Biochemist: The target is an SRPBCC family protein from Streptomycetaceae, and the binder is an antibody Fv. What stands out at the site?

Structural biologist: A lysine. It sits on a strand made mostly of valines, with a glutamate close by, so charge and grease lie side by side. Loops carrying prolines and a tyrosine border it, as do a methionine and part of a helix. Everything said here about structure and binding is calculated, not measured at the bench.

Biochemist: These are the sequences, each chain numbered straight along from its first residue.

Target: MTSSRHTLTRSVVLPAAPADVWSAIGDFHGLGDWHPYVPPSTTDAEDDGIRVFTVEGKVVAREKLLAPVLGVEDHAAYTYTVLDPMLPIADYVATLAVRPHAEGSEVVWSARYESTEEAAAQVEAVFGDGTYGTGLAALQAKFG
Starting antibody: VH: QVQLVQSGGGVVQPGRSLKLSCLASGYISYLAFLNWVKQRPGRGLEWIGRIFVFDDETHYNQDFKDRFTISRDKSKNTLYLQMNSLRPEDTAVYYCAREINRRFDDWGQGTLVTVSS VL: DIQMTQSPSTLSASVGDRVTITCKASENVDNYLSWYQQKPGKAPKLLIYGASRLQTGVPSRFSGSGSGTDFTLTISSLQPDDFATYYCGQSDPLPITFGQGTKVEVK

The predicted pose of the binder on its target:
Amino acid sequence: MTSSRHTLTRSVVLPAAPADVWSAIGDFHGLGDWHPYVPPSTTDAEDDGIRVFTVEGKVVAREKLLAPVLGVEDHAAYTYTVLDPMLPIADYVATLAVRPHAEGSEVVWSARYESTEEAAAQVEAVFGDGTYGTGLAALQAKFG
Amino acid sequence: QVQLVQSGGGVVQPGRSLKLSCLASGYISYLAFLNWVKQRPGRGLEWIGRIFVFDDETHYNQDFKDRFTISRDKSKNTLYLQMNSLRPEDTAVYYCAREINRRFDDWGQGTLVTVSS
Amino acid sequence: DIQMTQSPSTLSASVGDRVTITCKASENVDNYLSWYQQKPGKAPKLLIYGASRLQTGVPSRFSGSGSGTDFTLTISSLQPDDFATYYCGQSDPLPITFGQGTKVEVK
């Protein structure tokens, strides 16, 4: 079973200005405020760059902010990694970005990671469809 | 989009057992709970219990814990309700439902169980 | 266990009416309160969650308010599709409990 590099991307075009969209989604610690299927997070006690997701007292995900990417062509982004991932993947680095589009804005939620082909199919289902797709659909309902 | 399709059920005599199934198609979040809810004819809703998709931990309404067991088969994406020592008051429609962020946002169509001699 | 009490049990109304249904919890449930609609022979359908948040695809004539122990579902202008039974349900603490239901029927 051979591990290789994979990418994941989901995107949506919204009829709203990039700044308005970023105001809604640009807070790393605020994912649960707008994503219908993600609970509110807490900030790690020792590292302000880590968001911790808990369901009924159980930690289900920890994610670390790597860098915000700002100020290029009126778009904004942040990049993060998944600590102790529940899928058999390595070096998972994700980006949530907003950029100008002719019809308003484009939101791109993407990732790169290493895994087997088998695990990559699980990433497409869980993170791609389950997290990125549902979150972007909620933004389309909100701004559309 | 998730879809919950239920099966099992029917007419059984008191004291017998029955196993209900709930097949989930489409995406199920690992942050979700899968629930069983009872509704007696002409009555309201009564929560039986749930299973956490993340780690299969179960929670039960104490009224059902001694006779009912919740389980699932990950490979078939199917939720089960094992009902033992059935009584006439167990006659009801049984729903499976997905719970995410503290709400039941998707429900199966319901399965009728009739317990009578 | 938290008891959820709905009022009224039955409500007669006409199309266009403002309909208000209340739900009272025996103990504080914060905002962990949802409203469901159920038609005969059908499964419940989620309308409102977090006491006041509208579920995707639910018409904006539905709204929810309240926190703690006292909650309200409002239908601002009743439509023919809204004749149904409505349930509130609390989701924390366990066990999960529901109100006894409010039937909204044609006047």
């Amino acid at each position: 079973m051979t591990s290789s590099r994979h990418t994941l991307t989901r995107s949506v075009v919204l009829p709203a200005a990039p700044a308005d969209v970023w105001s809604a989604i640009g807070d790393f610690h605020g994912l649960g405020d707008w994503h219908p299927y993600v609970p509110p997070s807490t900030t790690d006690a020792e590292d302000d760059g880590i968001r911790v997701f808990t369901v009924e007292g159980k930690v289900v995900a920890r994610e670390k902010l790597l860098a915000p990417v700002l100020g290029v062509e009126d778009h904004a982004a942040y990049t993060y990694t998944v600590l102790d991932p529940m899928l058999p993947i390595a070096d998972y680095v994700a980006t949530l970005a907003v950029r100008p589009h002719a019809e308003g804005s484009e939101v791109v939620w993407s990732a790169r990671y290493e895994s087997t082909e088998e695990a990559a199919a699980q990433v497409e289902a869980v993170f791609g469809d389950g997290t990125y797709g549902t979150g972007l659909a909620a933004l389309q309902a909100k701004f559309g | 989009q998730v879809q919950l399709v239920q099966s099992g059920g029917g007419v059984v005599q008191p004291g017998r057992s029955l196993k209900l199934s709930c097949l989930a198609s489409g995406y199920i979040s690992y942050l979700a709970f899968l629930n069983w809810v009872k509704q007696r004819p002409g009555r309201g809703l009564e929560w039986i219990g749930r299973i956490f998709v993340f780690d299969d931990e179960t929670h039960y309404n104490q009224d059902f814990k001694d006779r009912f067991t919740i389980s699932r088969d990950k490979s078939k994406n199917t939720l089960y309700l094992q009902m033992n020592s059935l009584r006439p008051e167990d006659t009801a429609v049984y729903y499976c439902a997905r719970e995410i962020n503290r709400r039941f946002d998707d429900w199966g169509q319901g399965t009728l169980v009739t317990v009578s001699s | 266990d938290i008891q959820m009490t709905q009022s009224p049990s039955t409500l007669s109304a006409s199309v266009g009416d403002r309909v208000t249904i209340t739900c009272k919890a025996s103990e504080n449930v914060d905002n962990y309160l949802s409203w469901y609609q159920q038609k005969p022979g059908k499964a419940p359908k989620l309308l409102i969650y977090g006491a006041s948040r509208l579920q995707t695809g639910v018409p904006s004539r539905f709204s929810g308010s309240g926190s703690g122990t006292d909650f309200t579902l409002t239908i601002s202008s009743l439509q023919p599709d809204d004749f149904a039974t409505y349930y509130c349900g609390q989701s924390d603490p366990l066990p999960i409990t529901f109100g006894q239901g409010t039937k909204v029927e044609v006047k």

That lysine is target Lys58, and the glutamate is target Glu56. The starting antibody is our first working design. What's the binding verdict on heavy-chain p.Leu31Asp with p.Asp55Leu, one in CDR-H1 and the other in CDR-H2?

Structural biologist: Unfavorable: much weaker predicted binding, so the working design stays. Before the change, Leu31 packs against target Val55 and Val60, while Asp55 forms a salt bridge with target Lys58. The mutant has no reliable modelled placement, so its new contacts can't be read. A likely reason is that the pair puts a charge against valines and takes one away from the lysine. The two effects can't be separated.

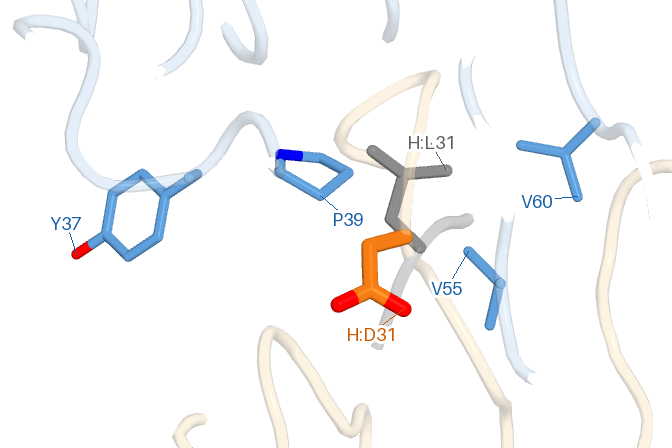
Heavy-chain p.Leu31Asp near target Tyr37, Pro39, Val55 and Val60, with the old side chain gray, the new one orange and the target's residues blue. Only one of the repeated predictions is pictured each time, with dashes for its possible hydrogen bonds; the discussion ignores those that don't recur across predictions.

Biochemist: Could you kindly advise me whether heavy-chain p.Tyr27Trp, in CDR-H1, weakens or strengthens the grip on the target?

Structural biologist: Neither; the predicted grip is essentially unchanged, and the mutation is not carried forward. Tyr27 rests on target Ala125 and Gly130, at the helix. Trp27 keeps Gly130, gives up Ala125, and reaches target Tyr37 and Thr134. One large aromatic ring replaces another, which may be why the exchange comes out even.

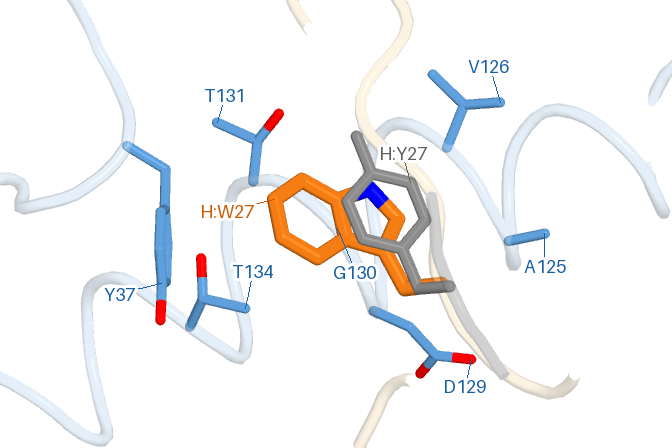
Heavy-chain p.Tyr27Trp beside target Tyr37, Ala125, Val126, Asp129, Gly130, Thr131 and Thr134.

Biochemist: Answer with up, down, or flat: how does the double mutant heavy-chain p.Phe54Leu with p.Asp55Tyr, both in CDR-H2, affect binding?

Structural biologist: Down, by a wide margin in the predictions, and the working design is kept. Phe54 packs on target Val60 and Met86, and its neighbour Asp55 holds target Lys58 through opposite charge. The model doesn't settle on a trustworthy pose for the mutant. Tyrosine has no negative charge to offer the lysine, and leucine has no ring, so either loss could contribute.

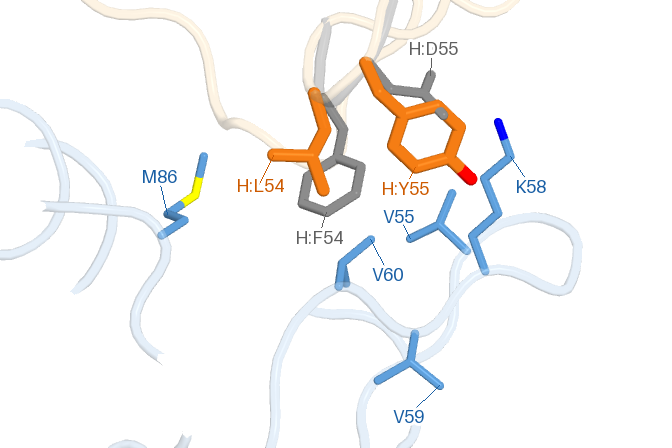
Heavy-chain p.Asp55Tyr and p.Phe54Leu laid onto the earlier design's pose, near target Val55, Lys58, Val59, Val60 and Met86.

Biochemist: What's the binding verdict on heavy-chain p.Tyr27His combined with p.Asp55Tyr?

Structural biologist: Unfavorable: far weaker binding is predicted, and neither mutation is kept. Tyr27 starts on target Ala125 and Gly130, and Asp55 on Lys58. Again the mutant's pose is too uncertain to show what replaces those contacts. Losing the charge partner of Lys58 is a plausible cause, since p.Asp55Tyr also appears in the previous poor mutant. The share due to histidine remains unknown.

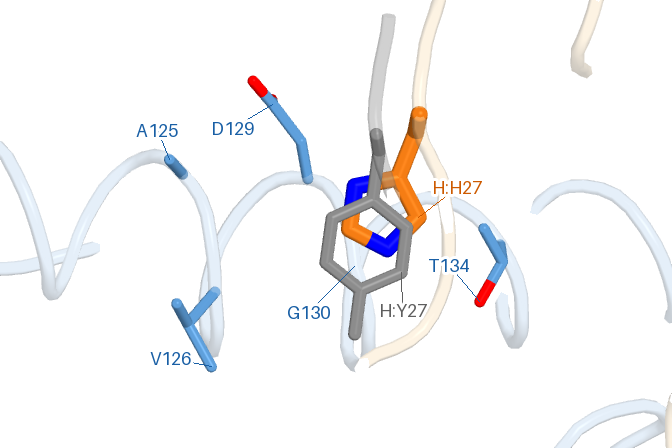
Heavy-chain p.Tyr27His near target Ala125, Val126, Asp129, Gly130 and Thr134.

Biochemist: Could you kindly advise me whether heavy-chain p.Phe52Glu with p.Phe54Pro, both in CDR-H2, weakens or strengthens the grip?

Structural biologist: It weakens it greatly, according to the predictions, so we return to the working design. Phe52 covers target Val55, Lys58 and Val60; Phe54 covers Val60 and Met86. Both rings disappear at once, and no dependable pose emerges. Glutamate could in principle attract Lys58, but it would also bring negative charge close to valines and to target Glu56. That is an inference, and the result belongs to the pair.

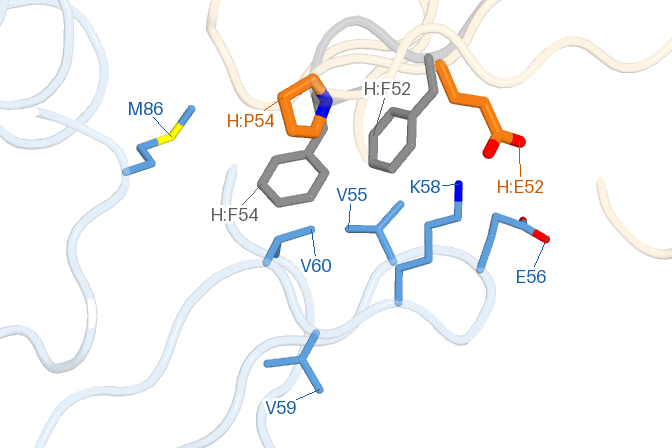
Heavy-chain p.Phe54Pro and p.Phe52Glu laid onto the earlier design's pose, near target Val55, Glu56, Lys58, Val59, Val60 and Met86.

Biochemist: Answer with up, down, or flat: how does heavy-chain p.Phe54Gln, on its own, affect binding?

Structural biologist: Down, in a plain but not extreme way, by prediction. The mutation is dropped. Gln54 still touches target Val60 but loses Met86. Elsewhere, heavy-chain Arg103 gains packing on target Tyr37, which evidently doesn't compensate. A polar side chain without a ring is probably a poorer match for this greasy patch than phenylalanine.

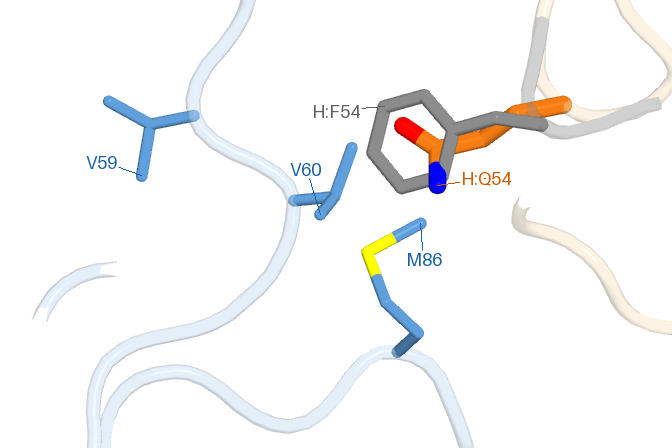
Heavy-chain p.Phe54Gln beside target Val59, Val60 and Met86.

Biochemist: What's the binding verdict on heavy-chain p.Phe54Ile, which keeps the position greasy?

Structural biologist: Unfavorable: much weaker predicted binding, and the working design stands. Yet Ile54 still packs on both target Val60 and Met86. Arg103 also gains contact with target Tyr37, and light-chain Gln55 gains a hydrogen bond to that same tyrosine. Against this, heavy-chain Asn101 loses its hydrogen bond to the backbone of target Pro36. That loss may matter, but the contacts don't fully explain so large a drop. Greasiness alone, at least, does not replace the phenylalanine.

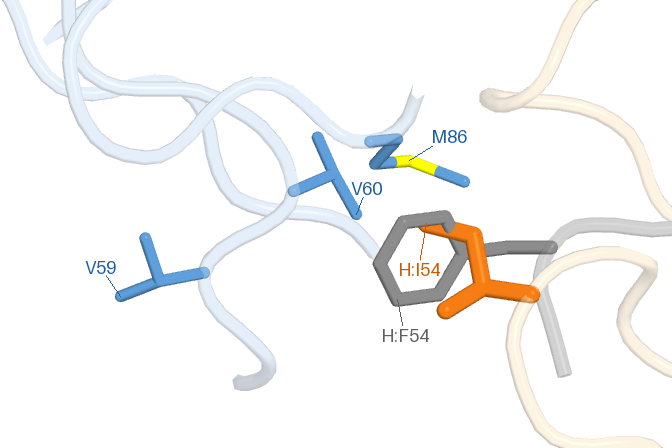
Heavy-chain p.Phe54Ile beside target Val59, Val60 and Met86.

Biochemist: Could you kindly advise me whether heavy-chain p.Glu57Leu, in CDR-H2, weakens or strengthens the grip?

Structural biologist: It weakens it severely in the predictions, and Glu57 is retained. Glu57 makes a salt bridge with target Lys58. Leucine cannot, and the mutant has no pose firm enough to interpret. This is a single mutation, so the predicted loss is its own. The likely reason is the missing negative charge, which Asp55, the lysine's other acidic partner, seems unable to make up for.

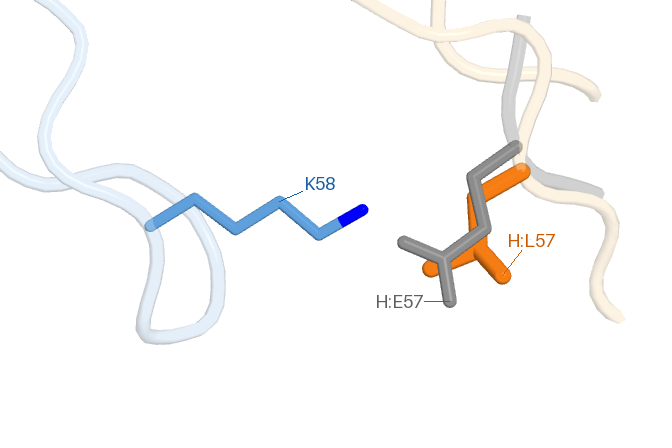
Heavy-chain p.Glu57Leu near target Lys58.

Biochemist: Answer with up, down, or flat: how does heavy-chain p.Phe52Met affect binding?

Structural biologist: Down, clearly though not drastically, on the computed ranking. We keep Phe52. Met52 still packs on target Val55 and Lys58 but no longer on Val60. Methionine is greasy but has no aromatic ring, so it probably covers this strand less well.

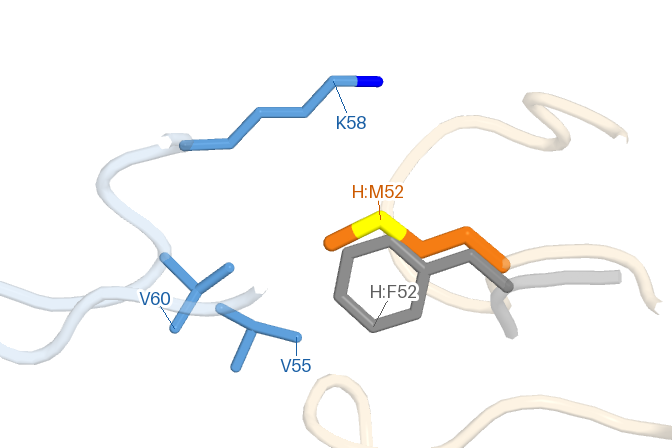
Heavy-chain p.Phe52Met beside target Val55, Lys58 and Val60.

Biochemist: What's the binding verdict on heavy-chain p.Asn101Ile, in CDR-H3?

Structural biologist: Favorable: stronger predicted binding, and this mutant becomes the working design. Asn101 offers a side-chain hydrogen bond to the backbone of target Pro36. Ile101 gives that up and packs on target Tyr37 and Pro39 instead. Both are largely nonpolar surfaces, so a greasy side chain plausibly suits them better than a polar one.

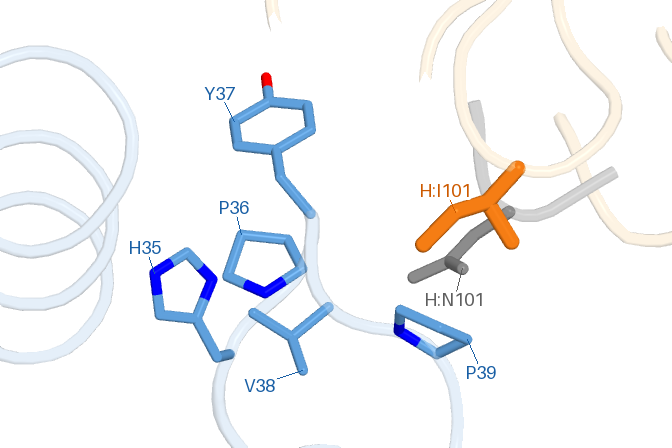
Heavy-chain p.Asn101Ile near target His35, Pro36, Tyr37, Val38 and Pro39.

Biochemist: With Ile101 in place, could you kindly advise me whether heavy-chain p.Tyr27Val with p.Phe52Asn weakens or strengthens the grip?

Structural biologist: It weakens it heavily, by prediction, and the working design with Ile101 remains. Here Tyr27 packs on target Ala125, Val126 and Gly130, and Phe52 on Val55 and Lys58. The mutant's placement is unreliable. Two aromatic rings are lost together, which probably strips away much of the packing, but nothing shows which one matters more.

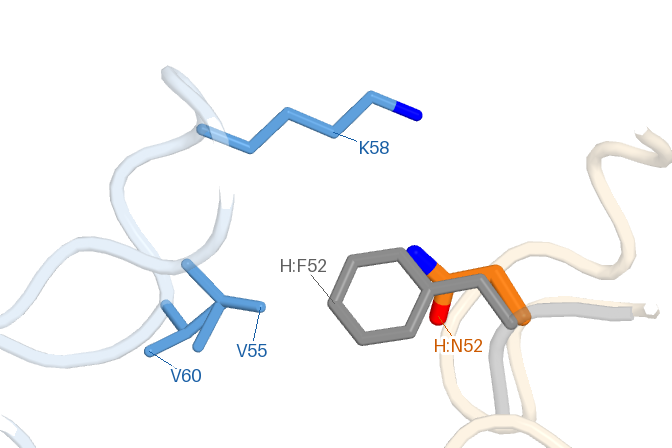
Heavy-chain p.Phe52Asn laid onto the earlier design's pose, near target Val55, Lys58 and Val60.

Biochemist: Answer with up, down, or flat: how does heavy-chain p.Arg103Val, in CDR-H3, affect binding?

Structural biologist: Down, and far down, in the predictions, so Arg103 stays. Its side chain hydrogen-bonds to the backbone of target Pro36, whereas Val103 makes no lasting contact with the target. Valine's side chain can't form a hydrogen bond, the simplest explanation. The mutant also separates heavy-chain Glu99 from target Glu56, two like charges that sit close in the working design, but that apparent relief doesn't rescue it.

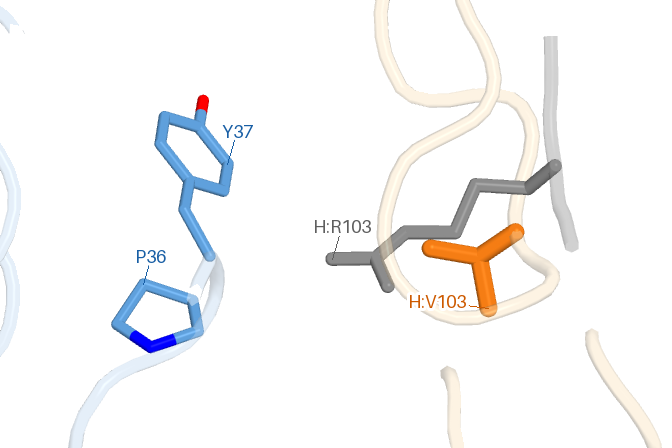
Heavy-chain p.Arg103Val near target Pro36 and Tyr37.

Biochemist: What's the binding verdict on heavy-chain p.Ile101Gly?

Structural biologist: Unfavorable: much weaker binding is expected, and Ile101 is kept. Ile101 packs on target Tyr37 and Pro39; Gly101 holds no steady contact. Glycine has no side chain to pack with, which fits the loss. Once more, Glu99 and target Glu56 are no longer close, without visible benefit.

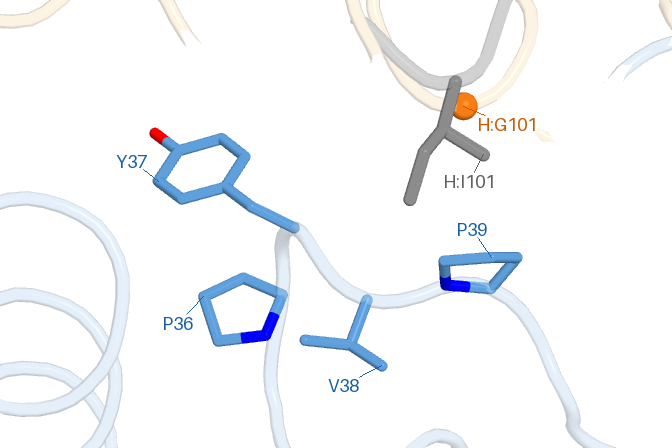
Heavy-chain p.Ile101Gly near target Pro36, Tyr37, Val38 and Pro39.

Biochemist: Could you kindly advise me whether heavy-chain p.Ile101Asn with light-chain p.Leu94Gln, in CDR-L3, weakens or strengthens the grip?

Structural biologist: It weakens it, plainly rather than severely, as modelled. The working design is unchanged. Asn101 trades the packing on target Tyr37 and Pro39 for hydrogen bonds to the backbones of target Pro36 and Val38. Light-chain Leu94 has no steady target contact, and Gln94 only grazes target Glu56. The drop agrees with the earlier gain from asparagine to isoleucine, though the light-chain mutation could also play a part.

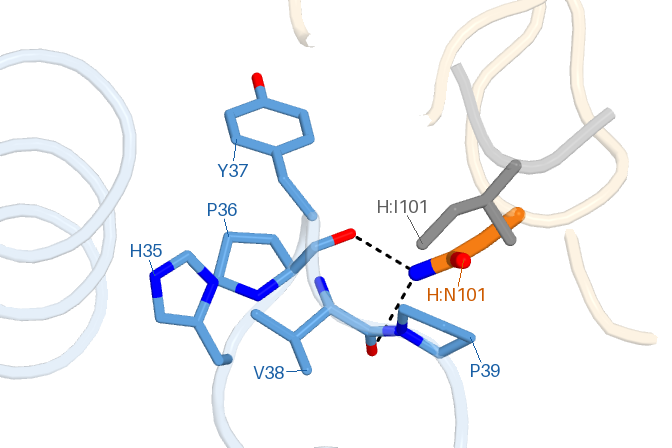
Heavy-chain p.Ile101Asn near target His35, Pro36, Tyr37, Val38 and Pro39.

Biochemist: Answer with up, down, or flat: how does heavy-chain p.Ala32Ser, in CDR-H1, with p.Asp105Glu, in CDR-H3, affect binding?

Structural biologist: Up, by prediction, and both mutations enter the working design. Position 32 has no steady target contact before or after. Asp105 makes only slight contact with target Tyr37, while Glu105 packs on it and hydrogen-bonds to it. Glutamate keeps the charge and is longer, which may help it reach. Tyr30 also swaps packing on target Val60 for a hydrogen bond to that residue's backbone, Leu31 leaves Val55, and Glu99 no longer crowds target Glu56. The contacts point to Glu105, but the pair was not split, so the credit stays shared.

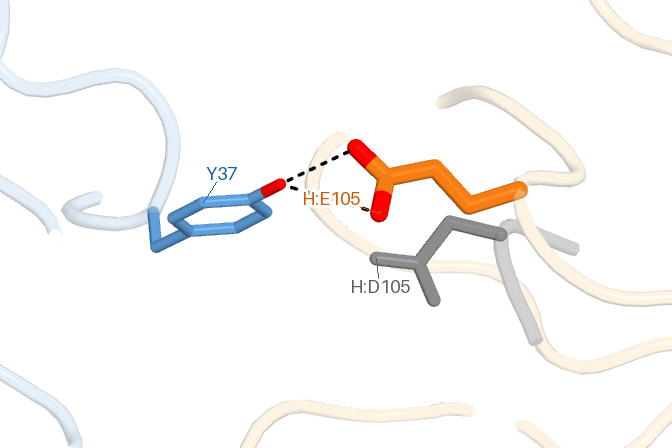
Heavy-chain p.Asp105Glu beside target Tyr37.

Biochemist: Which design is the overall best, then?

Structural biologist: This one, with heavy-chain p.Asn101Ile, p.Ala32Ser and p.Asp105Glu. It is predicted to bind far better than the starting antibody, though whether it really binds is unknown.

Best design: VH: QVQLVQSGGGVVQPGRSLKLSCLASGYISYLSFLNWVKQRPGRGLEWIGRIFVFDDETHYNQDFKDRFTISRDKSKNTLYLQMNSLRPEDTAVYYCAREIIRRFEDWGQGTLVTVSS VL: DIQMTQSPSTLSASVGDRVTITCKASENVDNYLSWYQQKPGKAPKLLIYGASRLQTGVPSRFSGSGSGTDFTLTISSLQPDDFATYYCGQSDPLPITFGQGTKVEVK

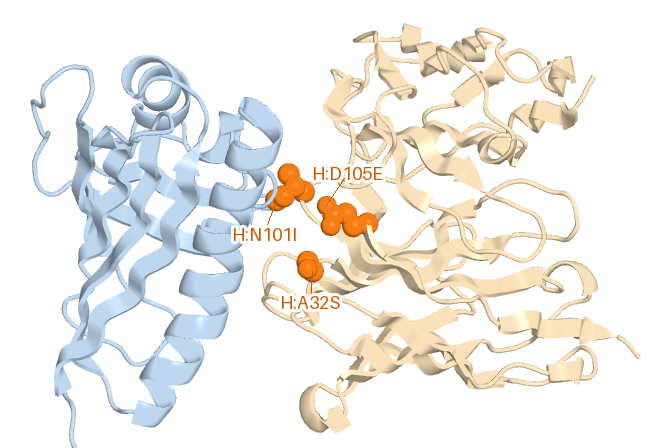
The whole final complex, with the target pale blue, the binder pale orange, and the side chains that differ from the start shown as orange spheres.

Biochemist: What does this target want from a binder?

Structural biologist: The predictions favor acids facing target Lys58. Glu57 has the clearest support, from a single mutation; Asp55 was replaced only alongside other mutations, so its case is weaker. They also favor phenylalanine at heavy-chain 52 and 54, over target Val55, Val60 and Met86. Methionine at 52, and glutamine or isoleucine at 54, each do worse alone. At 27, tyrosine and tryptophan come out level, while histidine and valine appear only in poor double mutants.

Biochemist: And around target Tyr37?

Structural biologist: A greasy side chain at heavy-chain 101, where isoleucine is predicted to beat asparagine and glycine is poor. Arg103 should keep its hydrogen bond to the backbone of target Pro36. Glutamate at 105 looks promising, with the doubt that it arrived with Ser32. Arg50, which pairs with target Glu56, was never varied, so keeping it is simply the cautious choice. What to avoid is removing the acid at 57, trading the CDR-H2 rings for smaller or polar groups, or emptying position 101. Charge at 31 is also suspect, though it was tried only with the loss of Asp55.